Scientist: The target is MgrA, a helix-turn-helix transcriptional regulator, and the binder is an 88-residue minibinder.

Target sequence: MAYDQLKLDRQLCFRLYTASRLITQAYEPYLRPLGITYTQYLVLLVLWEKDELPINDIGKRLLLGINTISPLIKRMENQGLVARRCGDTDKRQQIVFLTQKGKGLKREAARIPGCMGTDLAGCGLDAETLTGLVPLLDELIAKMTVCDRAVDGQ

Starting binder: SKSIEEQRKEARAAGGPVYGMFLQSLVEKNSPEEVYEVLKKDEEDREDFFDWVEGLEEKIKREENPSERDIELLKTIKEIAKELRKLQ

Structure prediction before any mutation:
Amino acid sequence: MAYDQLKLDRQLCFRLYTASRLITQAYEPYLRPLGITYTQYLVLLVLWEKDELPINDIGKRLLLGINTISPLIKRMENQGLVARRCGDTDKRQQIVFLTQKGKGLKREAARIPGCMGTDLAGCGLDAETLTGLVPLLDELIAKMTVCDRAVDGQ
Amino acid sequence: SKSIEEQRKEARAAGGPVYGMFLQSLVEKNSPEEVYEVLKKDEEDREDFFDWVEGLEEKIKREENPSERDIELLKTIKEIAKELRKLQ
């Protein structure tokens, strides 16, 4: 007797996982020439908006825990993309800021969204379909974030 | 049924790659003159369009066997960008 609820094509979560992986993979040809990974690109997006942020604030923006964001920042520091300094009021706080190399990548990265758009359209996707996903994904993320905070706060 | 302006606003709110898809759709579905009229109104739209031209040019340059679609698209958007750059 097969459990229908355990069949792969009945797994919403598999669809989300695969879509995320495929979109992330689509960035690879554009990120590889810049010498960065997708997750490093996300950190740079945050810092390009507002530089000099505590590690924890970067983690909050990306919904990444400290066990993920800390090694990520360390690798980026080793690559010369960012540097760290102690916080002004809390010396244990690490403030992350862009190096000249990290700042310089912004101009090159500005070319990526258009090219990604061309590639996605070439796959037969349209902007209206992807735009329609935004409020659904935002709702899911917001609700899961609140749930996680409630568990952690207890 | 959505106007070009409605599509533009929704795509911009959805983020950069979705906005890139809007730009490509705009170019594919409209005359160069219509594309020019839409993009001339907003500096951010023009700057994103120019970044797209540069990005597609770099992509084609890197690829060993660039697609005919990308090559033809680049020719079209470069011509539109030439006219848009006259605005400064």

What does the site look like?

Colleague: It is mostly helical. The target's Arg107, Arg111 and Asp119 form salt bridges with binder helix 4, while a largely nonpolar patch including Pro113, Met116, Leu120 and Leu130 meets helix 2. The target's Thr118 hydrogen-bonds to the binder's Gln24 and Trp52. All structures and outcomes here are computed, not measured.

Scientist: How would you tag the P17L/E54Y design: better, worse or tie?

Colleague: Worse, by prediction, so the start remains the running best. Binder Leu17 trades the target's Pro113 for Leu120, and neighbouring Val18 slips off the target's Ala127 and Leu130. Binder Tyr54 loses glutamate's salt bridges to both arginines. Either change could be responsible.

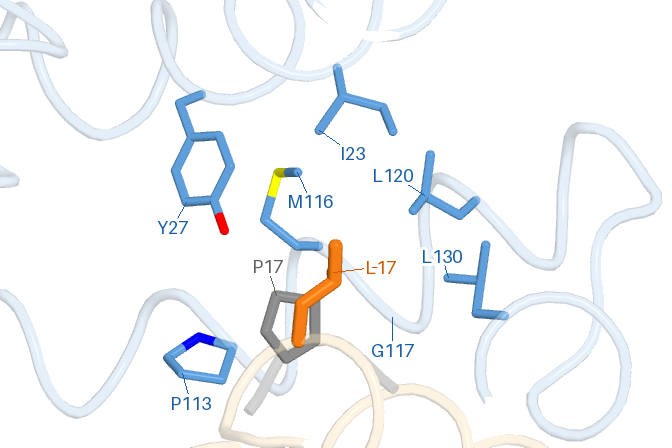
P17L near target Pro113, Met116 and Leu120, with the old side chain gray, the new one orange and target residues blue. Throughout, dashed lines are the polar contacts of just the one model drawn; the text counts only contacts that most of the models share.

Scientist: Is E54D a weaker or stronger partner for the target?

Colleague: Apparently neither, as modelled, and Glu54 stays. The shorter aspartate still rests against the target's Arg111 but no longer forms salt bridges with it or Arg107. That suggests those bridges contribute little, at least while the negative charge remains.

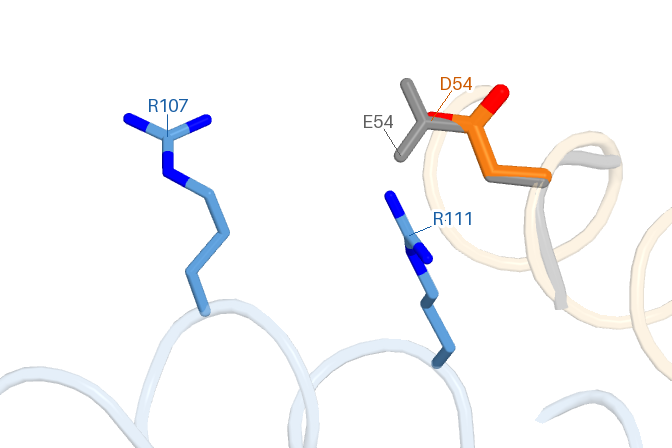
E54D beside target Arg107 and Arg111.

Scientist: I'm curious whether E54W holds the target more firmly than the running best does.

Colleague: No, less firmly, the prediction says. Tryptophan lies against the target's Arg107, Glu108 and Arg111 without salt bridges, and binder Ala14 leaves target Thr131. Since aspartate is tolerated, the cost may come from bulk or lost charge.

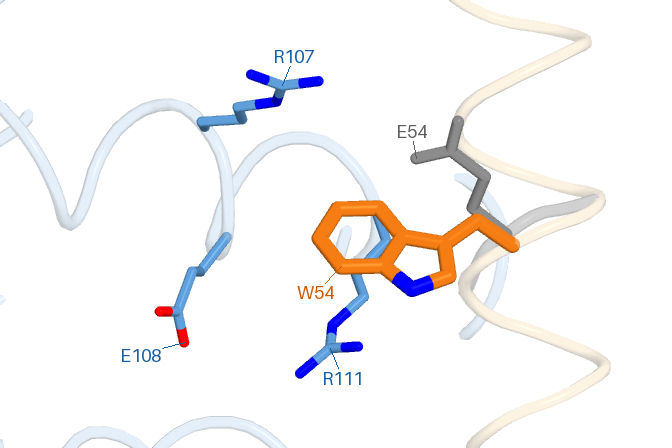
E54W with target Arg107, Glu108 and Arg111.

Scientist: After P17V/G20H, does binding go down?

Colleague: No, predicted binding goes up instead, and this becomes the running best. Binder Val17 keeps proline's contacts with target Pro113 and Met116. His20 settles against the target's Pro113 and Gly114, which glycine only grazed, although binder Trp52 loses its hydrogen bond to the Gly114 backbone. Filling that space may help, as may removing a proline from a helix, but the effects cannot be separated.

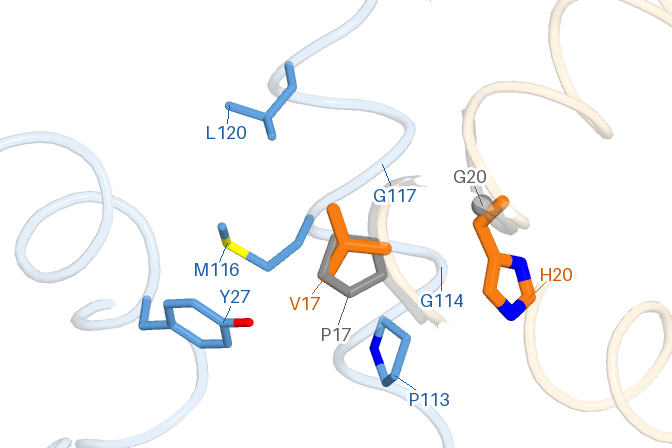
P17V/G20H facing target Pro113, Gly114 and Met116.

Scientist: Better, worse or tie for M21I/D51F?

Colleague: Better, as computed, and both changes carry forward. Binder Ile21 keeps the target's Gly117, Leu120, Asp126 and Ala127 but gives up methionine's reach to Leu125 and Leu130. In the previous running best, binder Asp51 meets only target Ala110; Phe51 adds Arg107, whose long side chain can lie along a ring. Binder Gln24 also gains target Ala121. Neither change earns the credit alone.

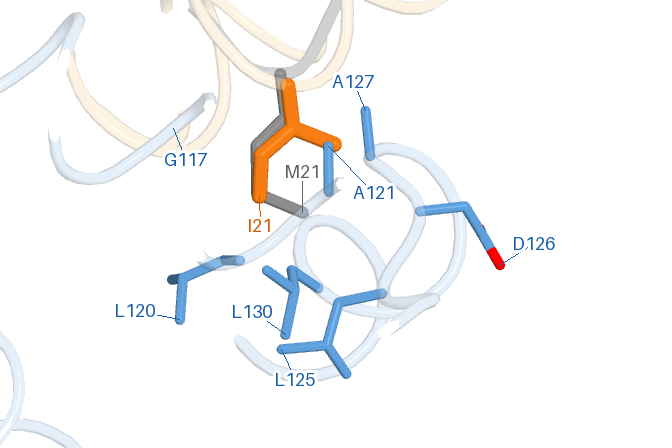
M21I among target Leu120, Leu125, Ala127 and Leu130.

Scientist: Does I21M/K59M make a weaker or stronger partner?

Colleague: Weaker, it appears from the prediction. Binder Met21 regains target Leu125 and Leu130, but neutral Met59 cannot keep lysine's salt bridge to target Asp119 and hardly reaches the surface. The binder's Gln24 and Arg62 also lose target Ala121 and Pro33, respectively. The missing bridge is a plausible cause, though the reversal at 21 may share the blame.

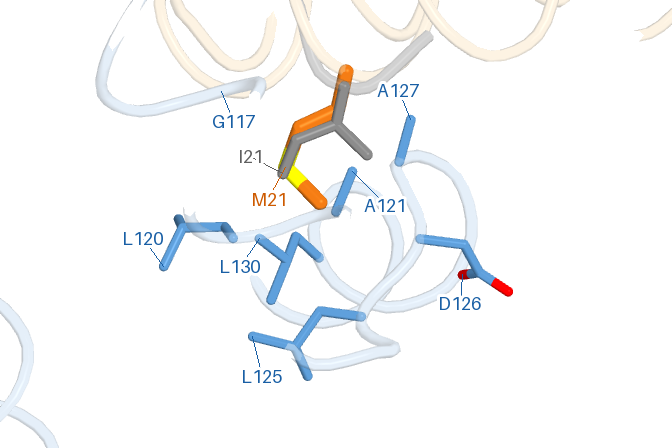
I21M with target Leu120, Leu125 and Leu130.

Scientist: Would Q24S/W52S leave the target bound more firmly?

Colleague: No, far less firmly, as modelled. The binder's Gln24 and Trp52 both hydrogen-bond to target Thr118, and the tryptophan ring covers target Gly114. Serine can form hydrogen bonds too, but seems too short here: both replacements only skim the target.

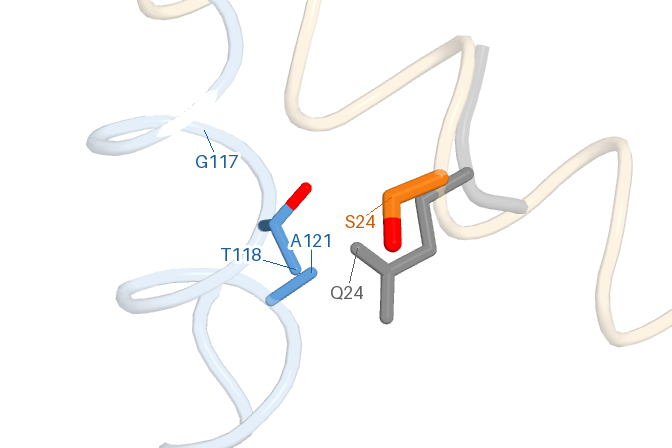
Q24S opposite target Gly117, Thr118 and Ala121.

Scientist: Does binding drop with I21M/G55L?

Colleague: Yes, predicted binding drops sharply. Binder Met21 again reaches target Leu125 and Leu130, and Leu55 presses against the target's Arg111, Gly114 and Cys115, where glycine made little contact. Meanwhile binder Gln24 loses target Thr118, hydrogen bond included, and Ala14 loses target Thr131. A side chain at 55 may wedge the helices out of position, though that change is not isolated.

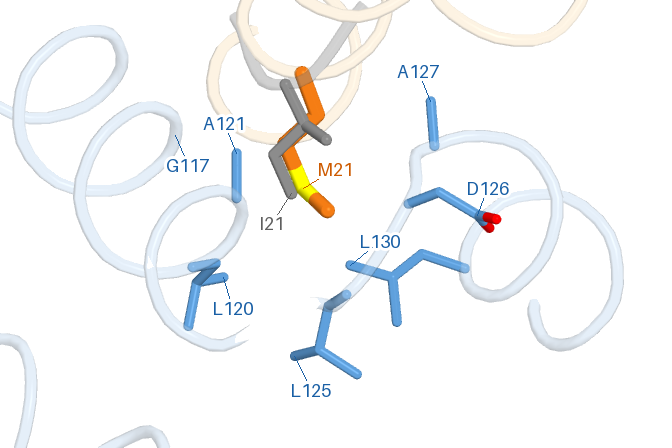
I21M alongside target Leu125, Asp126, Ala127 and Leu130.

Scientist: Which tag fits Q24N: better, worse or tie?

Colleague: Better, in the prediction, making it the running best. Asparagine keeps glutamine's hydrogen bond to target Thr118 and its contact with Ala121. Binder Arg69 gains a hydrogen bond to the Thr118 backbone, while binder Asp70 comes near the like-charged target Asp119. Perhaps the shorter amide lets helix 5 approach, with a benefit that outweighs the repulsion.

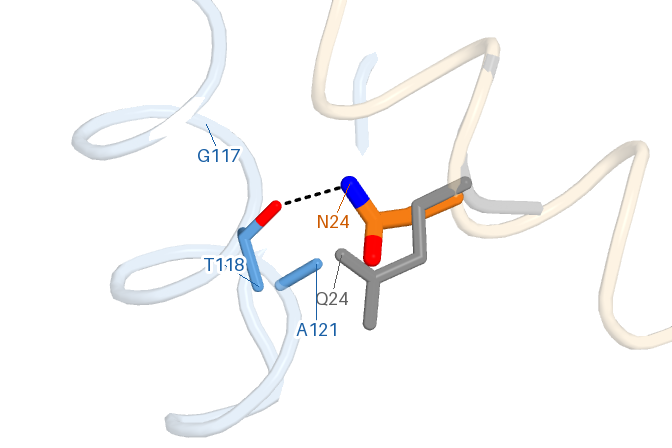
Q24N next to target Thr118 and Ala121.

Scientist: Is the F22S design a weaker or stronger partner?

Colleague: Weaker, the modelling suggests, so Phe22 stays. Both side chains merely brush the target's Ala127, so the contacts do not explain this. The ring might support the binder's own fold.

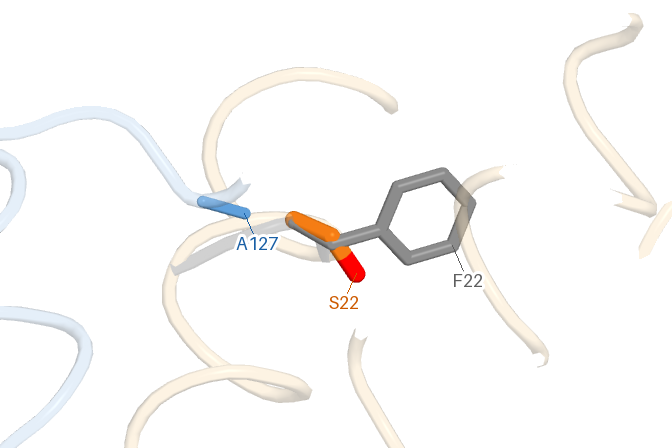
F22S near target Ala127.

Scientist: I wonder whether V18W/G55Q grips more firmly than the running best.

Colleague: No, the expected grip is much weaker. Binder Trp18 keeps target Leu130 but exchanges Ala127 for Ile23, and Gln55 meets target Arg111. The binder's Ala14, Ile21 and Phe51 lose target Thr131, Ala127 and Arg107, respectively. Added bulk at either position may disturb the fit across the interface.

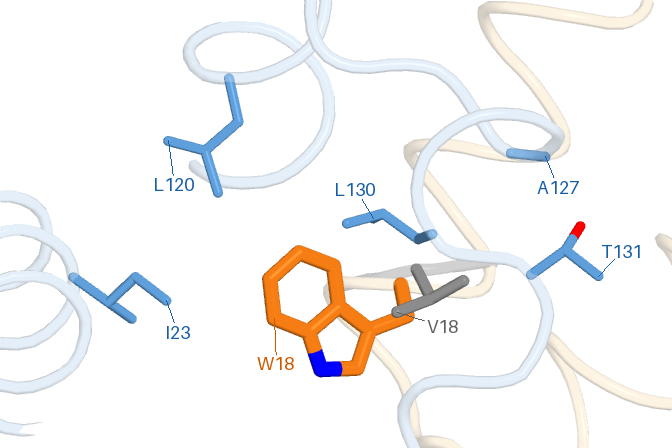
V18W with target Ile23, Ala127 and Leu130.

Scientist: After N24L/G55E, does binding fall?

Colleague: Yes, it is predicted to fall steeply. Binder Leu24 still touches target Thr118, but its side chain cannot hydrogen-bond, and it loses Ala121. Binder His20 shifts from target Pro113 to bond with Thr118. Glu55 leans on target Arg111 without a salt bridge, and binder Ala14 and Phe51 again lose target Thr131 and Arg107. Both the missing amide and crowding at 55 could contribute.

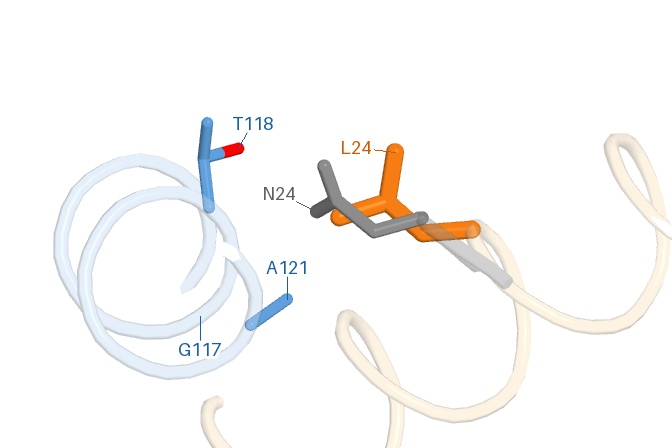
N24L facing target Gly117, Thr118 and Ala121.

Scientist: And V17Q/H20S: better, worse or tie?

Colleague: Far worse, as computed. Binder Gln17 hydrogen-bonds to target Tyr27, and Ser20 to the backbone of target Pro113, but the close fit of valine and histidine over the target's Pro113, Gly114 and Met116 is gone. On this nonpolar patch, new hydrogen bonds seem a poor substitute for covering the surface.

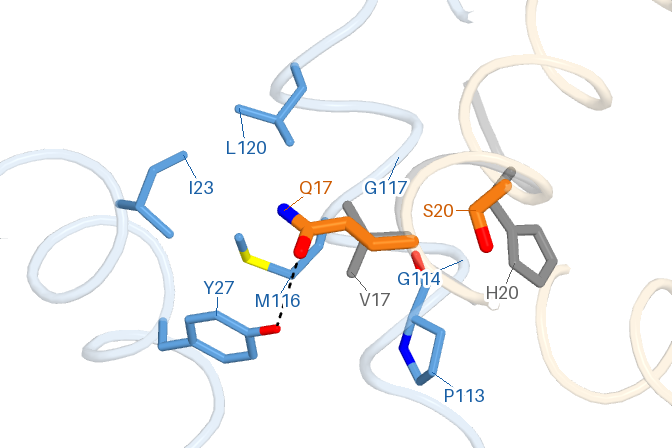
V17Q/H20S with target Tyr27, Pro113, Gly114 and Met116.

Scientist: Is the binder a weaker or stronger partner with F51W?

Colleague: Apparently neither, by prediction, so Phe51 stays. The larger ring keeps the target's Arg107 and Ala110 and adds Arg111, while binder Lys59 loses a contact with target Tyr30. Phenylalanine may already supply what a ring can offer here.

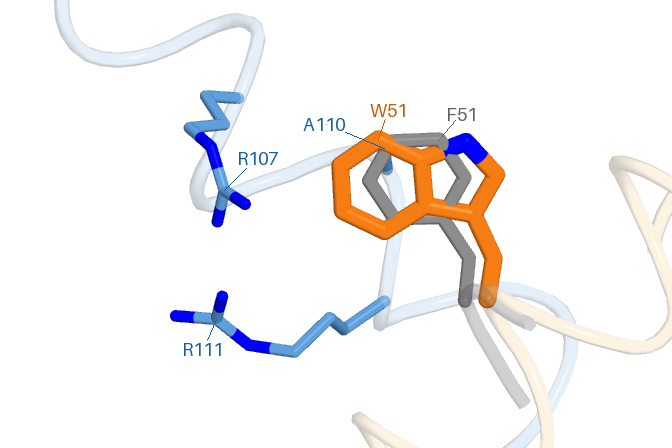
F51W beside target Arg107, Ala110 and Arg111.

Scientist: Does H20Y/K59Y hold the target more firmly?

Colleague: No, less firmly in the model. Binder Tyr20 touches target Pro113 and Gly114 as histidine does. Tyr59 retains target Tyr30 but loses the salt bridge to Asp119. Binder Arg62 also leaves target Pro33, and Phe51 moves from target Arg107 to Arg111. As with K59M, the lost positive charge is a suspect, but another change accompanies it.

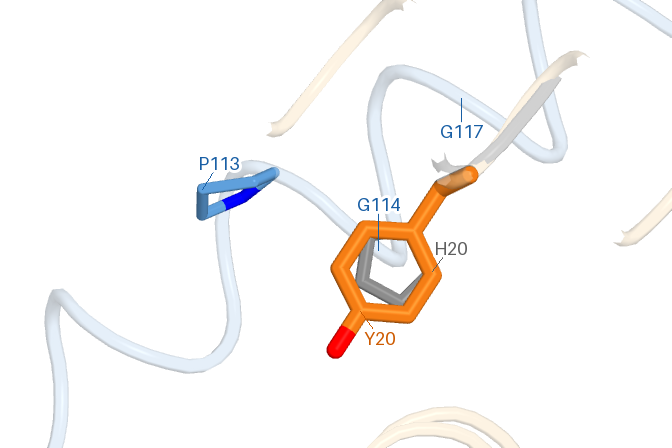
H20Y near target Pro113, Gly114 and Gly117.

Scientist: With H20V/F51M, does binding go down?

Colleague: Yes, computed binding goes down. Binder Val20 keeps target Pro113 and Gly114 and adds Gly117, while Met51 keeps target Ala110 but swaps Arg107 for Arg111. Binder Asn24 loses its hydrogen bond to target Thr118, and Ala14 and Lys59 lose target Thr131 and Tyr30. One or both rings may help seat the binder.

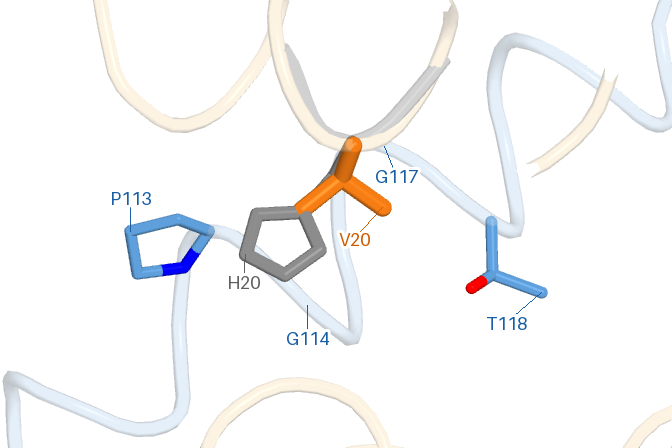
H20V with target Pro113, Gly114, Gly117 and Thr118.

Scientist: Which design is best overall?

Colleague: The one carrying P17V/G20H/M21I/Q24N/D51F. It is predicted to be far better than the start, with a confidently modelled interface.

Final binder: SKSIEEQRKEARAAGGVVYHIFLNSLVEKNSPEEVYEVLKKDEEDREDFFFWVEGLEEKIKREENPSERDIELLKTIKEIAKELRKLQ

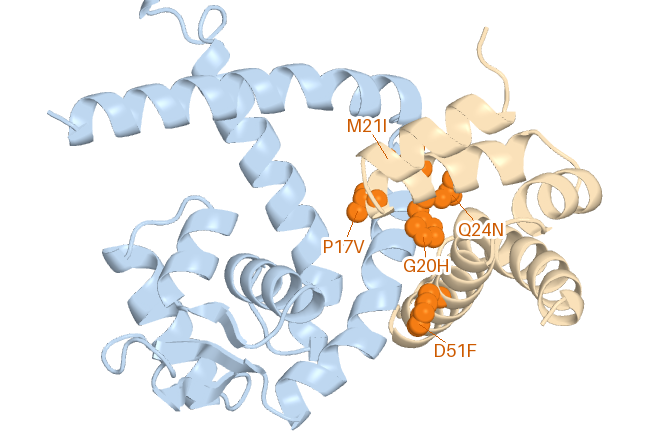
The final complex, with the target pale blue, the binder pale orange and side chains that differ from the start as orange spheres.

Scientist: So what does this target want from a binder?

Colleague: On helix 2, the predictions favor compact nonpolar side chains, Val17, Val18 and Ile21, against the target's Pro113, Met116, Leu120, Ala127 and Leu130, with binder His20 covering target Pro113 and Gly114. They favor hydrogen bonds around target Thr118, from the binder's Asn24, Trp52 and Arg69. The short amide at 24 is the only gain traced to a single change.

On helix 4, they favor an aromatic ring at 51, an acidic residue of either length at 54 near the target's arginines, and Lys59 opposite target Asp119. They disfavor aromatics at 54, serines at 24 and 52 together, glutamine at 17 paired with serine at 20, and serine in place of Phe22 despite its slight contact. They also favor keeping Gly55: every design with a side chain there fares far worse, although each carries a second change.